A tryptophan on a surface strand is the landmark of this site, on the NfeD-like C-terminal domain-containing protein from the Mycobacterium simiae complex. The site also offers aliphatic side chains, two glutamates and accessible backbone. The binder was a 121-residue nanobody. Every structure and outcome here came from computation, not from an assay.

Target sequence: MGEYAIVSDAVAIGCVGRLVVATRGDRGPGEVLVTVRGAKETFLAWSDDPLPKDSQVLVVEIRSGRTVVVEPWQTPHHTWTGPTGE

Starting nanobody: QWQLVESGGGLVQAGGSLRLSCTASGFTQPILGYGWYRQTAGNEREWVAFINAGGDTTYADSVEGRFTISRDNAKNTVYLQMNSLKPEDTAVYYCAAVAILPSGDGARRYWGQGTPVTVSS

Predicted complex (target, then binder):
């Protein structure tokens, strides 16, 4: 049963989510909302640097207790990713 | 012991293509997904592409439409096909495997040693 729970959380790896509670780096986790298989799920989220509420983030690691590690998605935004305009 | 071995890097002219490979071996626990990252001197390692266990792929905006990540589970290998390369793609490219910890509780990224890619004009 514990293996099933870890495997279930594993589908979050590689998903993009949005922080509904800011992270505080090593001082404390936030919360990330992720759409997984069409359903919204919330995880506790840690990141190396503090990230504000509403940040888009990529889930890159799984910890126990429905906790993930996230990285910033498109932040800072690279000029090559902007619209080119016609 | 576990290994991630990248290959396929090198020097290529702008507009050209390269295919990177990364083969995982020695992992005692399942690999849940693979990612490619890149890093230029003096900058943080930047995420490029990710593929999860179900085969779903995600790309950074800067490479979407030009790069394709894929995996061959029978060979424990992940690939990054890089097309329409630009000088700005010059970096050391790192493979990451996300694998369940030996304890069975959690999963973390395991890093390769990197393969350099230089795109010249």
């Amino acid at each position: 049963m514990g293996e099933y729970a870890i495997v279930s959380d594993a589908v979050a790896i590689g998903c993009v989510g949005r922080l509904v509670v800011a992270t505080r780096g090593d001082r404390g986790p936030g919360e990330v909302l992720v759409t997984v298989r069409g359903a919204k799920e919330t995880f506790l989220a840690w990141s190396d640097d503090p990230l504000p509420k509403d940040s888009q983030v990529l889930v890159v690691e799984i910890r126990s207790g429905r906790t993930v590690v996230v990285e910033p998605w498109q932040t800072p935004h690279h000029t090559w990713t902007g619209p080119t305009g016609e | 012991q576990w290994q991630l071995v990248e290959s396929g890097g090198g020097l290529v002219q702008a507009g050209g293509s390269l295919r990177l490979s990364c083969t995982a071996s020695g992992f005692t626990q399942p690999i849940l997904g693979y990612g490619w990252y890149r890093q230029t001197a003096g900058n943080e390692r930047e995420w490029v592409a990710f593929i999860n266990a179900g085969g779903d792929t995600t790309y950074a905006d800067s490479v979407e439409g030009r790069f394709t990540i894929s995996r061959d589970n029978a060979k424990n290998t992940v690939y990054l096909q890089m097309n329409s390369l630009k000088p700005e793609d010059t970096a050391v490219y790192y493979c990451a495997a996300v694998a369940i910890l030996p304890s069975g509780d959690g999963a973390r990224r395991y890093w390769g040693q990197g393969t350099p890619v230089t795109v010249s004009s």

Numbering is sequential along each chain, with no antibody scheme. At the start, the binder's CDR3 lay against target residues Val60 to Ile62. Binder Phe50 and Val98 met the target's Ile13, while binder Trp47 and Thr58 rested on that tryptophan, Trp73. Each trial changed the best binder so far, called the parent.

## Trial 1: position 107

Tyrosine in place of Ala107, checked in silico, looked like a large downgrade. This CDR3 alanine had nestled against the target's Ile62, their backbones joined by a hydrogen bond. With tyrosine no reliable pose emerged, probably because a ring cannot fit where two main chains come so close.

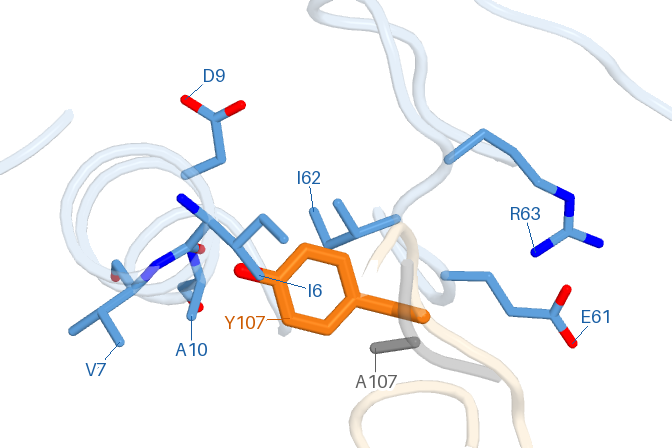
Tyrosine in place of Ala107, overlaid on the parent's pose near target Ile6, Ala10 and Ile62, with the old side chain gray, the new orange and target residues blue. Dashes in these pictures mark polar contacts in a single prediction; the text follows the consensus of the predictions, so the two can differ.

## Trial 2: positions 108 and 109

Tyrosine in place of Arg108, with lysine in place of Arg109, was predicted to be very detrimental to binding. Both arginines had leaned on the target's Glu61. Arg109 also made a backbone hydrogen bond to it, touched target Val60, and formed salt bridges with Glu61 and target Glu71. The variant could not be placed with confidence. Lysine keeps the charge but may not span two carboxylates as a guanidinium can, although either change could be responsible.

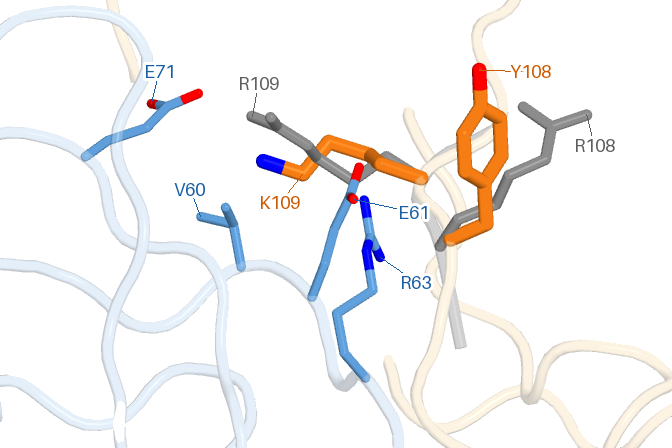
Tyrosine and lysine in place of Arg108 and Arg109, on the parent's pose near target Glu61, Arg63 and Glu71.

## Trial 3: positions 100, 105 and 109

The binder bearing tryptophan in place of Ile100, histidine in place of Asp105 and tryptophan in place of Arg109 fell far short of the parent in the predictions. Ile100 had no consistent contact, and Asp105 only grazed the target's Ile6 and Ser64. Losing Arg109's salt bridges is thus the simplest guess at why no convincing complex formed.

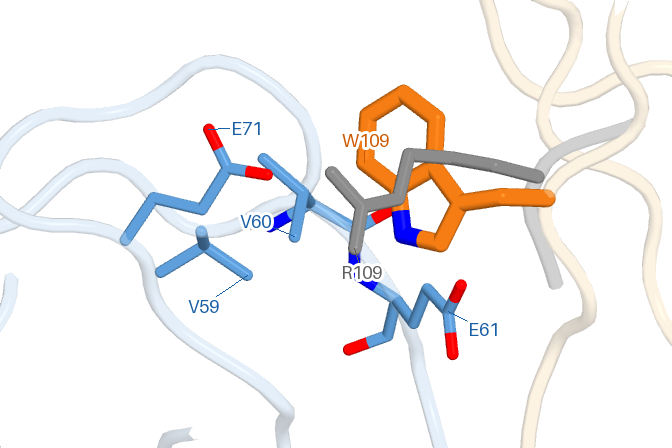
Tryptophan in place of Arg109, on the parent's pose near target Val60, Glu61 and Glu71.

## Trial 4: positions 50, 59 and 109

For histidine in place of Phe50, isoleucine in place of Tyr59 and asparagine in place of Arg109, the predicted outcome was a large loss of affinity. Phe50 had covered the target's Ile13 and Gly14, while Tyr59 merely brushed its Trp73. The new pose was uncertain. A more polar ring on a greasy patch and a neutral amide facing the glutamates could both have contributed.

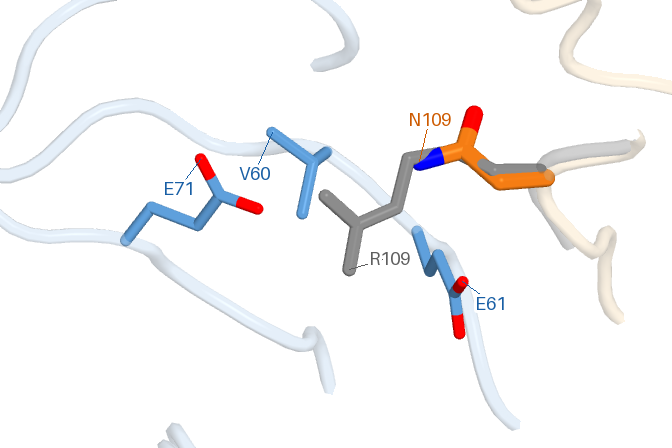
Asparagine in place of Arg109, on the parent's pose near target Val60, Glu61 and Glu71.

## Trial 5: positions 101 and 105

Carrying glycine in place of Leu101 and arginine in place of Asp105, the binder was severely impaired in modelled binding. Leu101 had no lasting contact and Asp105 only marginal ones, so the contacts do not explain the lack of a dependable pose. Glycine may have loosened CDR3, or the charge reversal may have disturbed it.

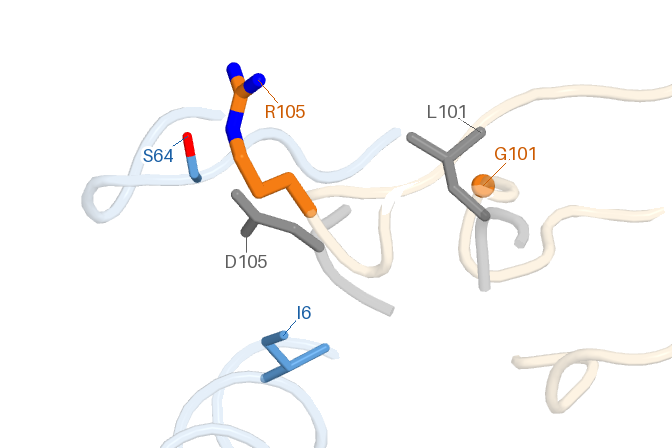
Glycine and arginine in place of Leu101 and Asp105, on the parent's pose near target Ile6 and Ser64.

## Trial 6: positions 58 and 107

With lysine in place of Thr58 and tyrosine in place of Ala107, predicted binding went sharply downward. No credible pose remained. Lysine put a charge where threonine had rested on the target's Trp73, but the tyrosine alone had already caused a large loss, so little can be said about the lysine.

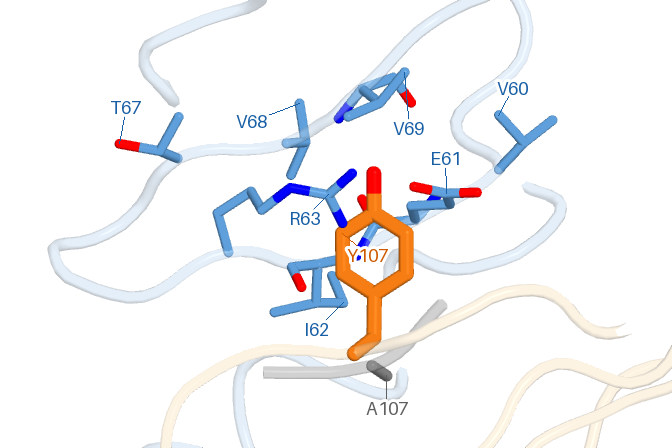
Tyrosine in place of Ala107, on the parent's pose near target Glu61, Ile62 and Arg63.

## Trial 7: positions 50, 105 and 109

Serine in place of Phe50, threonine in place of Asp105 and lysine in place of Arg109 looked, in silico, like a major downgrade. The binder found no well-defined position. Serine is too small to cover the target's Ile13 and Gly14 as phenylalanine had, and lysine may serve the glutamate pair poorly, so two parts of the interface may have weakened together.

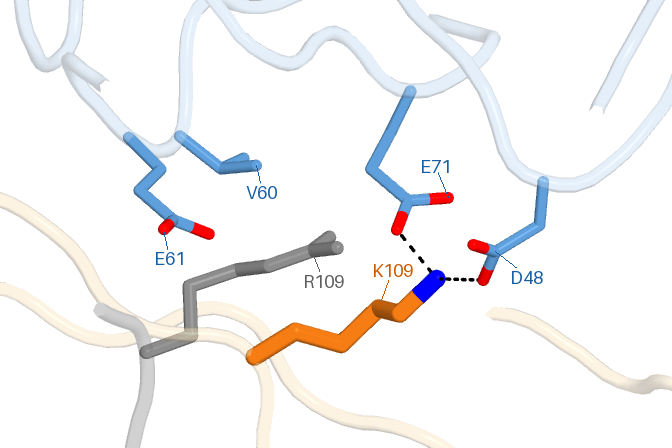
Lysine in place of Arg109, with target Val60, Glu61 and Glu71.

## Trial 8: positions 59, 107 and 109

Isoleucine in place of Tyr59, arginine in place of Ala107 and aspartate in place of Arg109 were together predicted to be detrimental to binding. The binder adopted a different pose. Arg107 lay against the target's Glu71, Trp73 and His77 and hydrogen-bonded to its Pro72 backbone. Asp109 met target Trp80 and the His77 backbone, and Ile59 had no regular partner. Repulsion between aspartate and the glutamates plausibly disfavored the original arrangement.

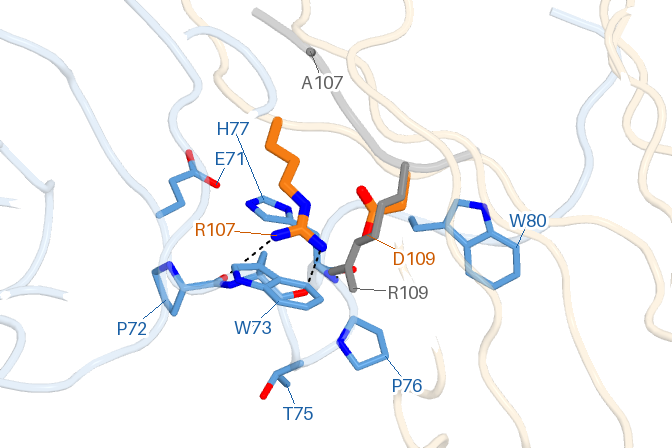
Arginine and aspartate in place of Ala107 and Arg109, with the parent laid onto the new pose near target Glu71, Trp73, His77 and Trp80.

## Trial 9: positions 98 and 109

The binder bearing serine in place of Val98 and lysine in place of Arg109 was computed to underperform the parent by a wide margin. Serine removed a hydrophobic partner of the target's Ile13, and no trustworthy pose resulted. Every variant with Lys109 fared badly, but that change was never tested alone.

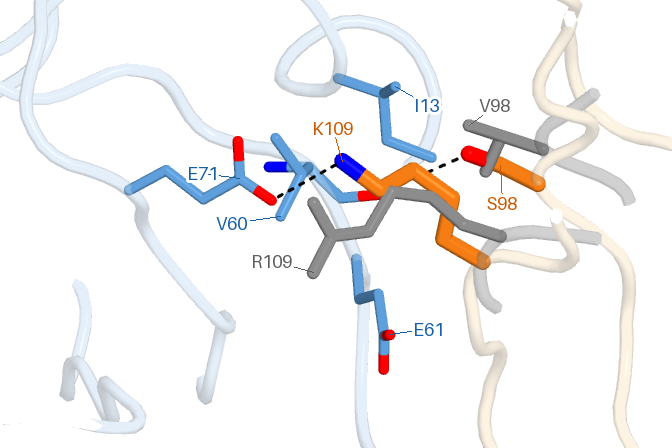
Serine and lysine in place of Val98 and Arg109, with target Ile13, Glu61 and Glu71.

## Trial 10: position 52

For arginine in place of Asn52, the prediction was a gain of affinity. The CDR2 asparagine had hardly reached the target's Ile13. Arginine hydrogen-bonded to the backbone of target Val11 and Ile13 and lay against Gly14, suggesting that its length brought donors within reach of free carbonyls. Elsewhere, binder Tyr37 gained contact with target Glu71, and binder Arg108 lost its packing against Glu61. This variant replaced the starting design as the parent.

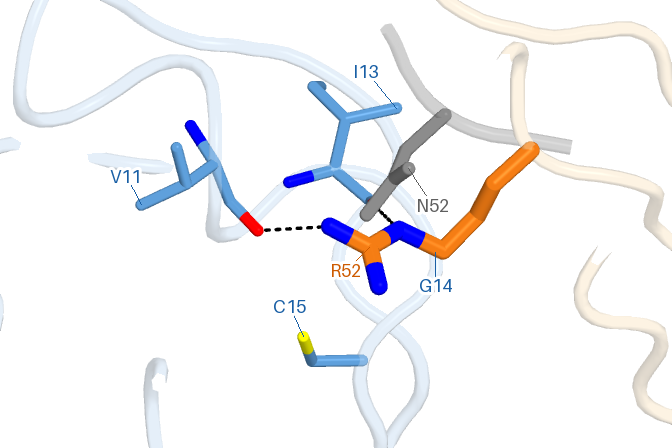
Arginine in place of Asn52, with target Val11, Ile13 and Gly14.

## Trial 11: positions 59, 106 and 107

Carrying valine in place of Tyr59 and methionines in place of Gly106 and Ala107, the binder was greatly impaired in predicted binding. Gly106 had skimmed the target's Ile6 and Ile62, beside Ala107's backbone hydrogen bond. The variant had no settled pose, which again suggests crowding, though the three changes cannot be separated.

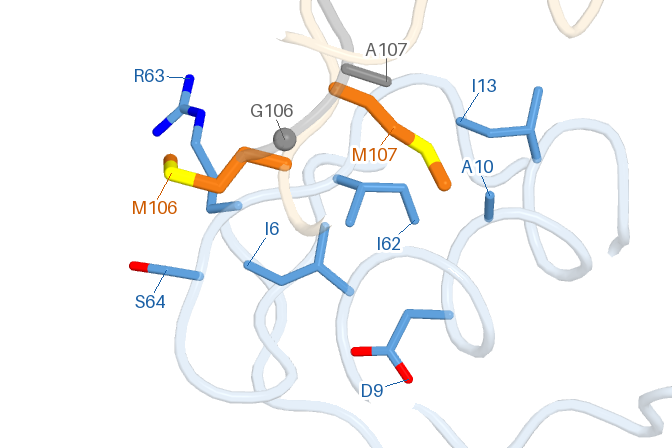
Methionines in place of Gly106 and Ala107, on the parent's pose near target Ile6, Ala10 and Ile62.

## Trial 12: positions 54, 58 and 105

With aspartate in place of Gly54, valine in place of Thr58 and glycine in place of Asp105, computed binding moved upward. Valine kept the contact with target Trp73 and added target Val16, and trading a hydroxyl for a methyl should suit that nonpolar surface. Position 54 still lacked a consistent contact. Asp105 had rested on target Ile6 in this parent, whereas glycine only brushed the target's Arg63 and Ser64. Valine offers the clearest explanation, but it was not isolated. All three changes were carried forward.

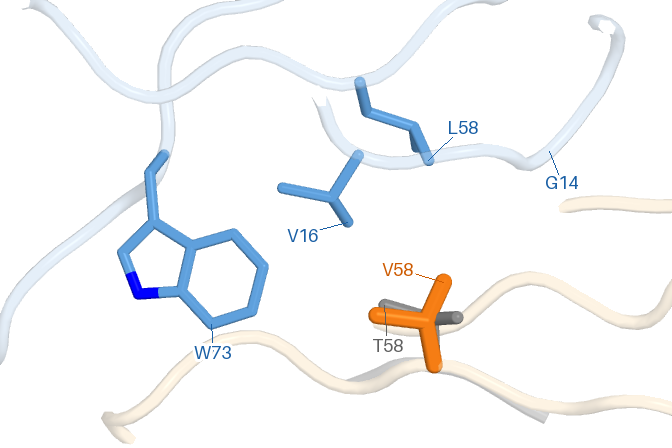
Valine in place of Thr58, with target Val16, Leu58 and Trp73.

## Trial 13: positions 101 and 105

Threonine in place of Leu101 and aspartate in place of Gly105, checked in silico, looked like an upgrade. Neither residue at 101 held a contact, and the restored aspartate only grazed the target's Ile6, Arg63 and Ser64, so the contacts leave the gain unexplained. A negative charge near Arg63 or an effect on loop shape might account for it. This became the parent.

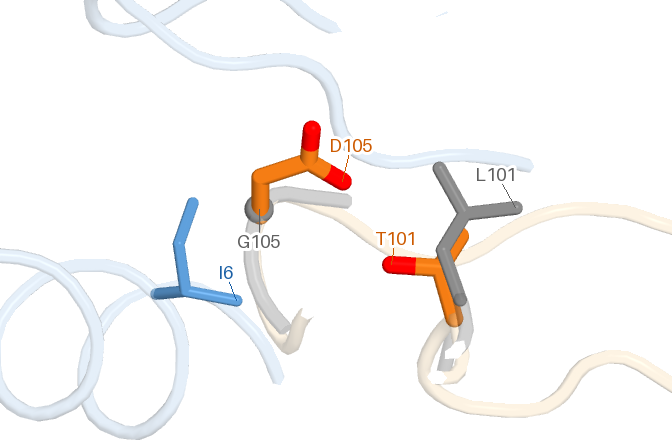
Threonine and aspartate in place of Leu101 and Gly105, with target Ile6.

## Trial 14: position 108

Tyrosine in place of Arg108 was predicted to be strongly detrimental to binding. Arginine had lain against the target's Glu61, though close to the like charge of its Arg63. Removing that possible repulsion nonetheless left no reliable pose. A flexible cation beside the glutamate may matter more, or the ring may fit poorly. This change could also have sufficed for the loss in trial 2.

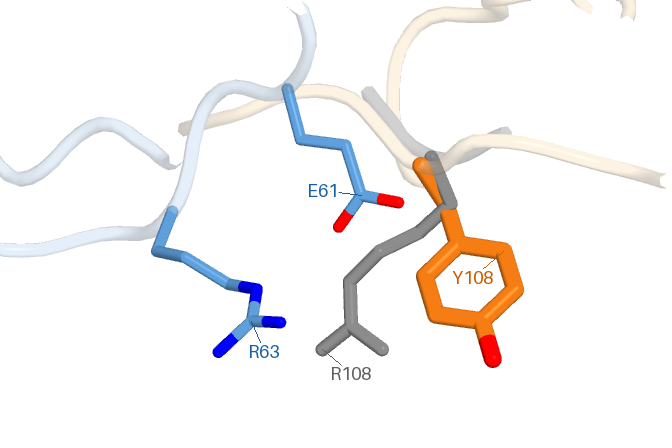
Tyrosine in place of Arg108, on the parent's pose near target Glu61 and Arg63.

## Trial 15: positions 29, 52 and 105

The binder bearing phenylalanine in place of Gln29, asparagine in place of Arg52 and serine in place of Asp105 performed far below the parent in the modelling. It could not be positioned with any assurance. Losing Arg52's hydrogen bonds to the target backbone probably contributed. Gln29 had no stable contact and Asp105 only faint ones, so their share is unclear.

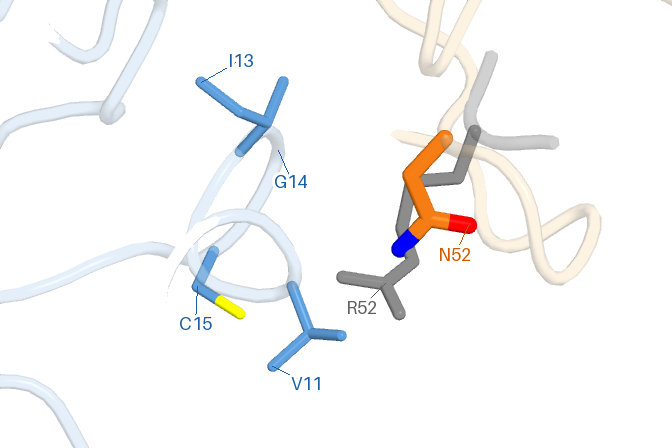
Asparagine in place of Arg52, with target Val11, Ile13 and Gly14.

## Trial 16: positions 52 and 105

For asparagine in place of Arg52 and arginine in place of Asp105, the predicted outcome was a loss of affinity. Asparagine gave up the hydrogen bonds to the target's Val11 and Ile13 and scarcely reached the latter. Arg105 skimmed the same target residues as aspartate had. That points to position 52, in agreement with trial 10, although positive charge near target Arg63 may also have cost something.

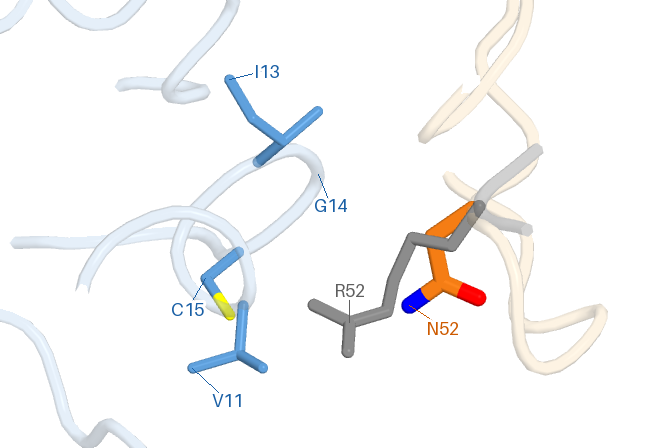
Asparagine in place of Arg52, beside target Val11, Ile13, Gly14 and Cys15.

## Trial 17: positions 105 and 109

Carrying isoleucine in place of Asp105 and tryptophan in place of Arg109, the binder was badly impaired in computed binding. No clear pose emerged. Asp105 had been peripheral, whereas an indole cannot replace Arg109's salt bridges to the target's Glu61 and Glu71, making tryptophan the likelier cause.

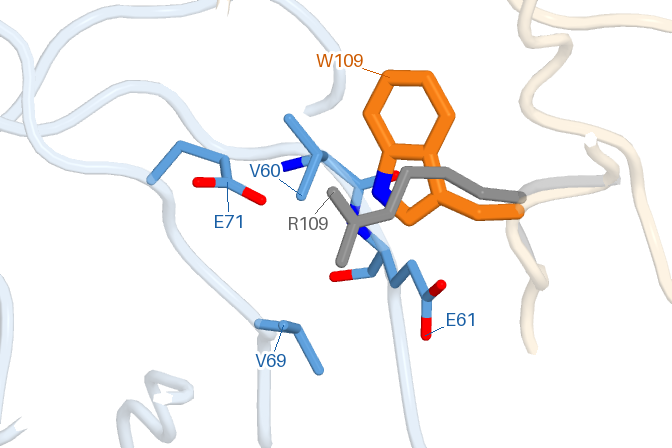
Tryptophan in place of Arg109, on the parent's pose near target Val60, Glu61 and Glu71.

## What the target wants

The best design of the series came from trial 13: QWQLVESGGGLVQAGGSLRLSCTASGFTQPILGYGWYRQTAGNEREWVAFIRADGDTVYADSVEGRFTISRDNAKNTVYLQMNSLKPEDTAVYYCAAVAITPSGDGARRYWGQGTPVTVSS

It differed from the start by Arg52, Asp54, Val58 and Thr101 and ranked far above it, with a moderately confident predicted interface.

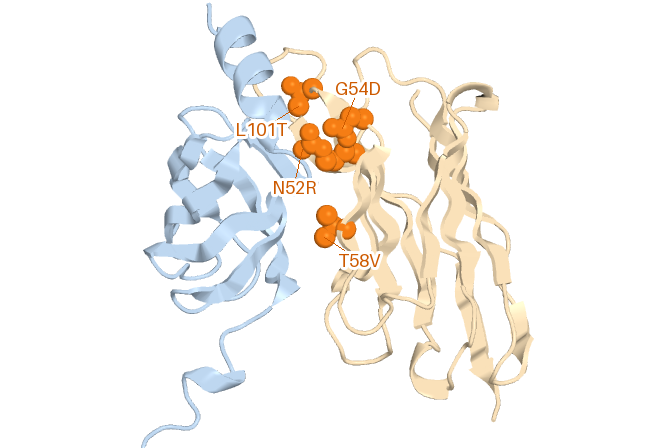
The whole final complex, with the target pale blue, the binder pale orange and side chains that differ from the start as orange spheres.

The predictions favor a CDR3 that fits closely against the target's strand at Glu61 and Ile62. That means a small residue at binder position 107, where the backbones pair, arginine at 108, and arginine at 109 to bridge target Glu61 and Glu71. In CDR2 they favor arginine at 52, a donor long enough to reach the target backbone at Val11 and Ile13.

Nonpolar packing completes the modelled interface. Binder Phe50 and Val98 cover target Ile13, and binder Trp47 and Val58 meet target Trp73, though Trp47 was never varied and the others changed only in combination. Binder positions 54, 101 and 105 made little contact and support no firm rule.

The predictions argue against bulk at binder position 107, tyrosine at 108 and a short amide at 52. Less directly, they discourage polar residues at 50 and 98 and any of the tested replacements for Arg109, even lysine, which keeps its charge.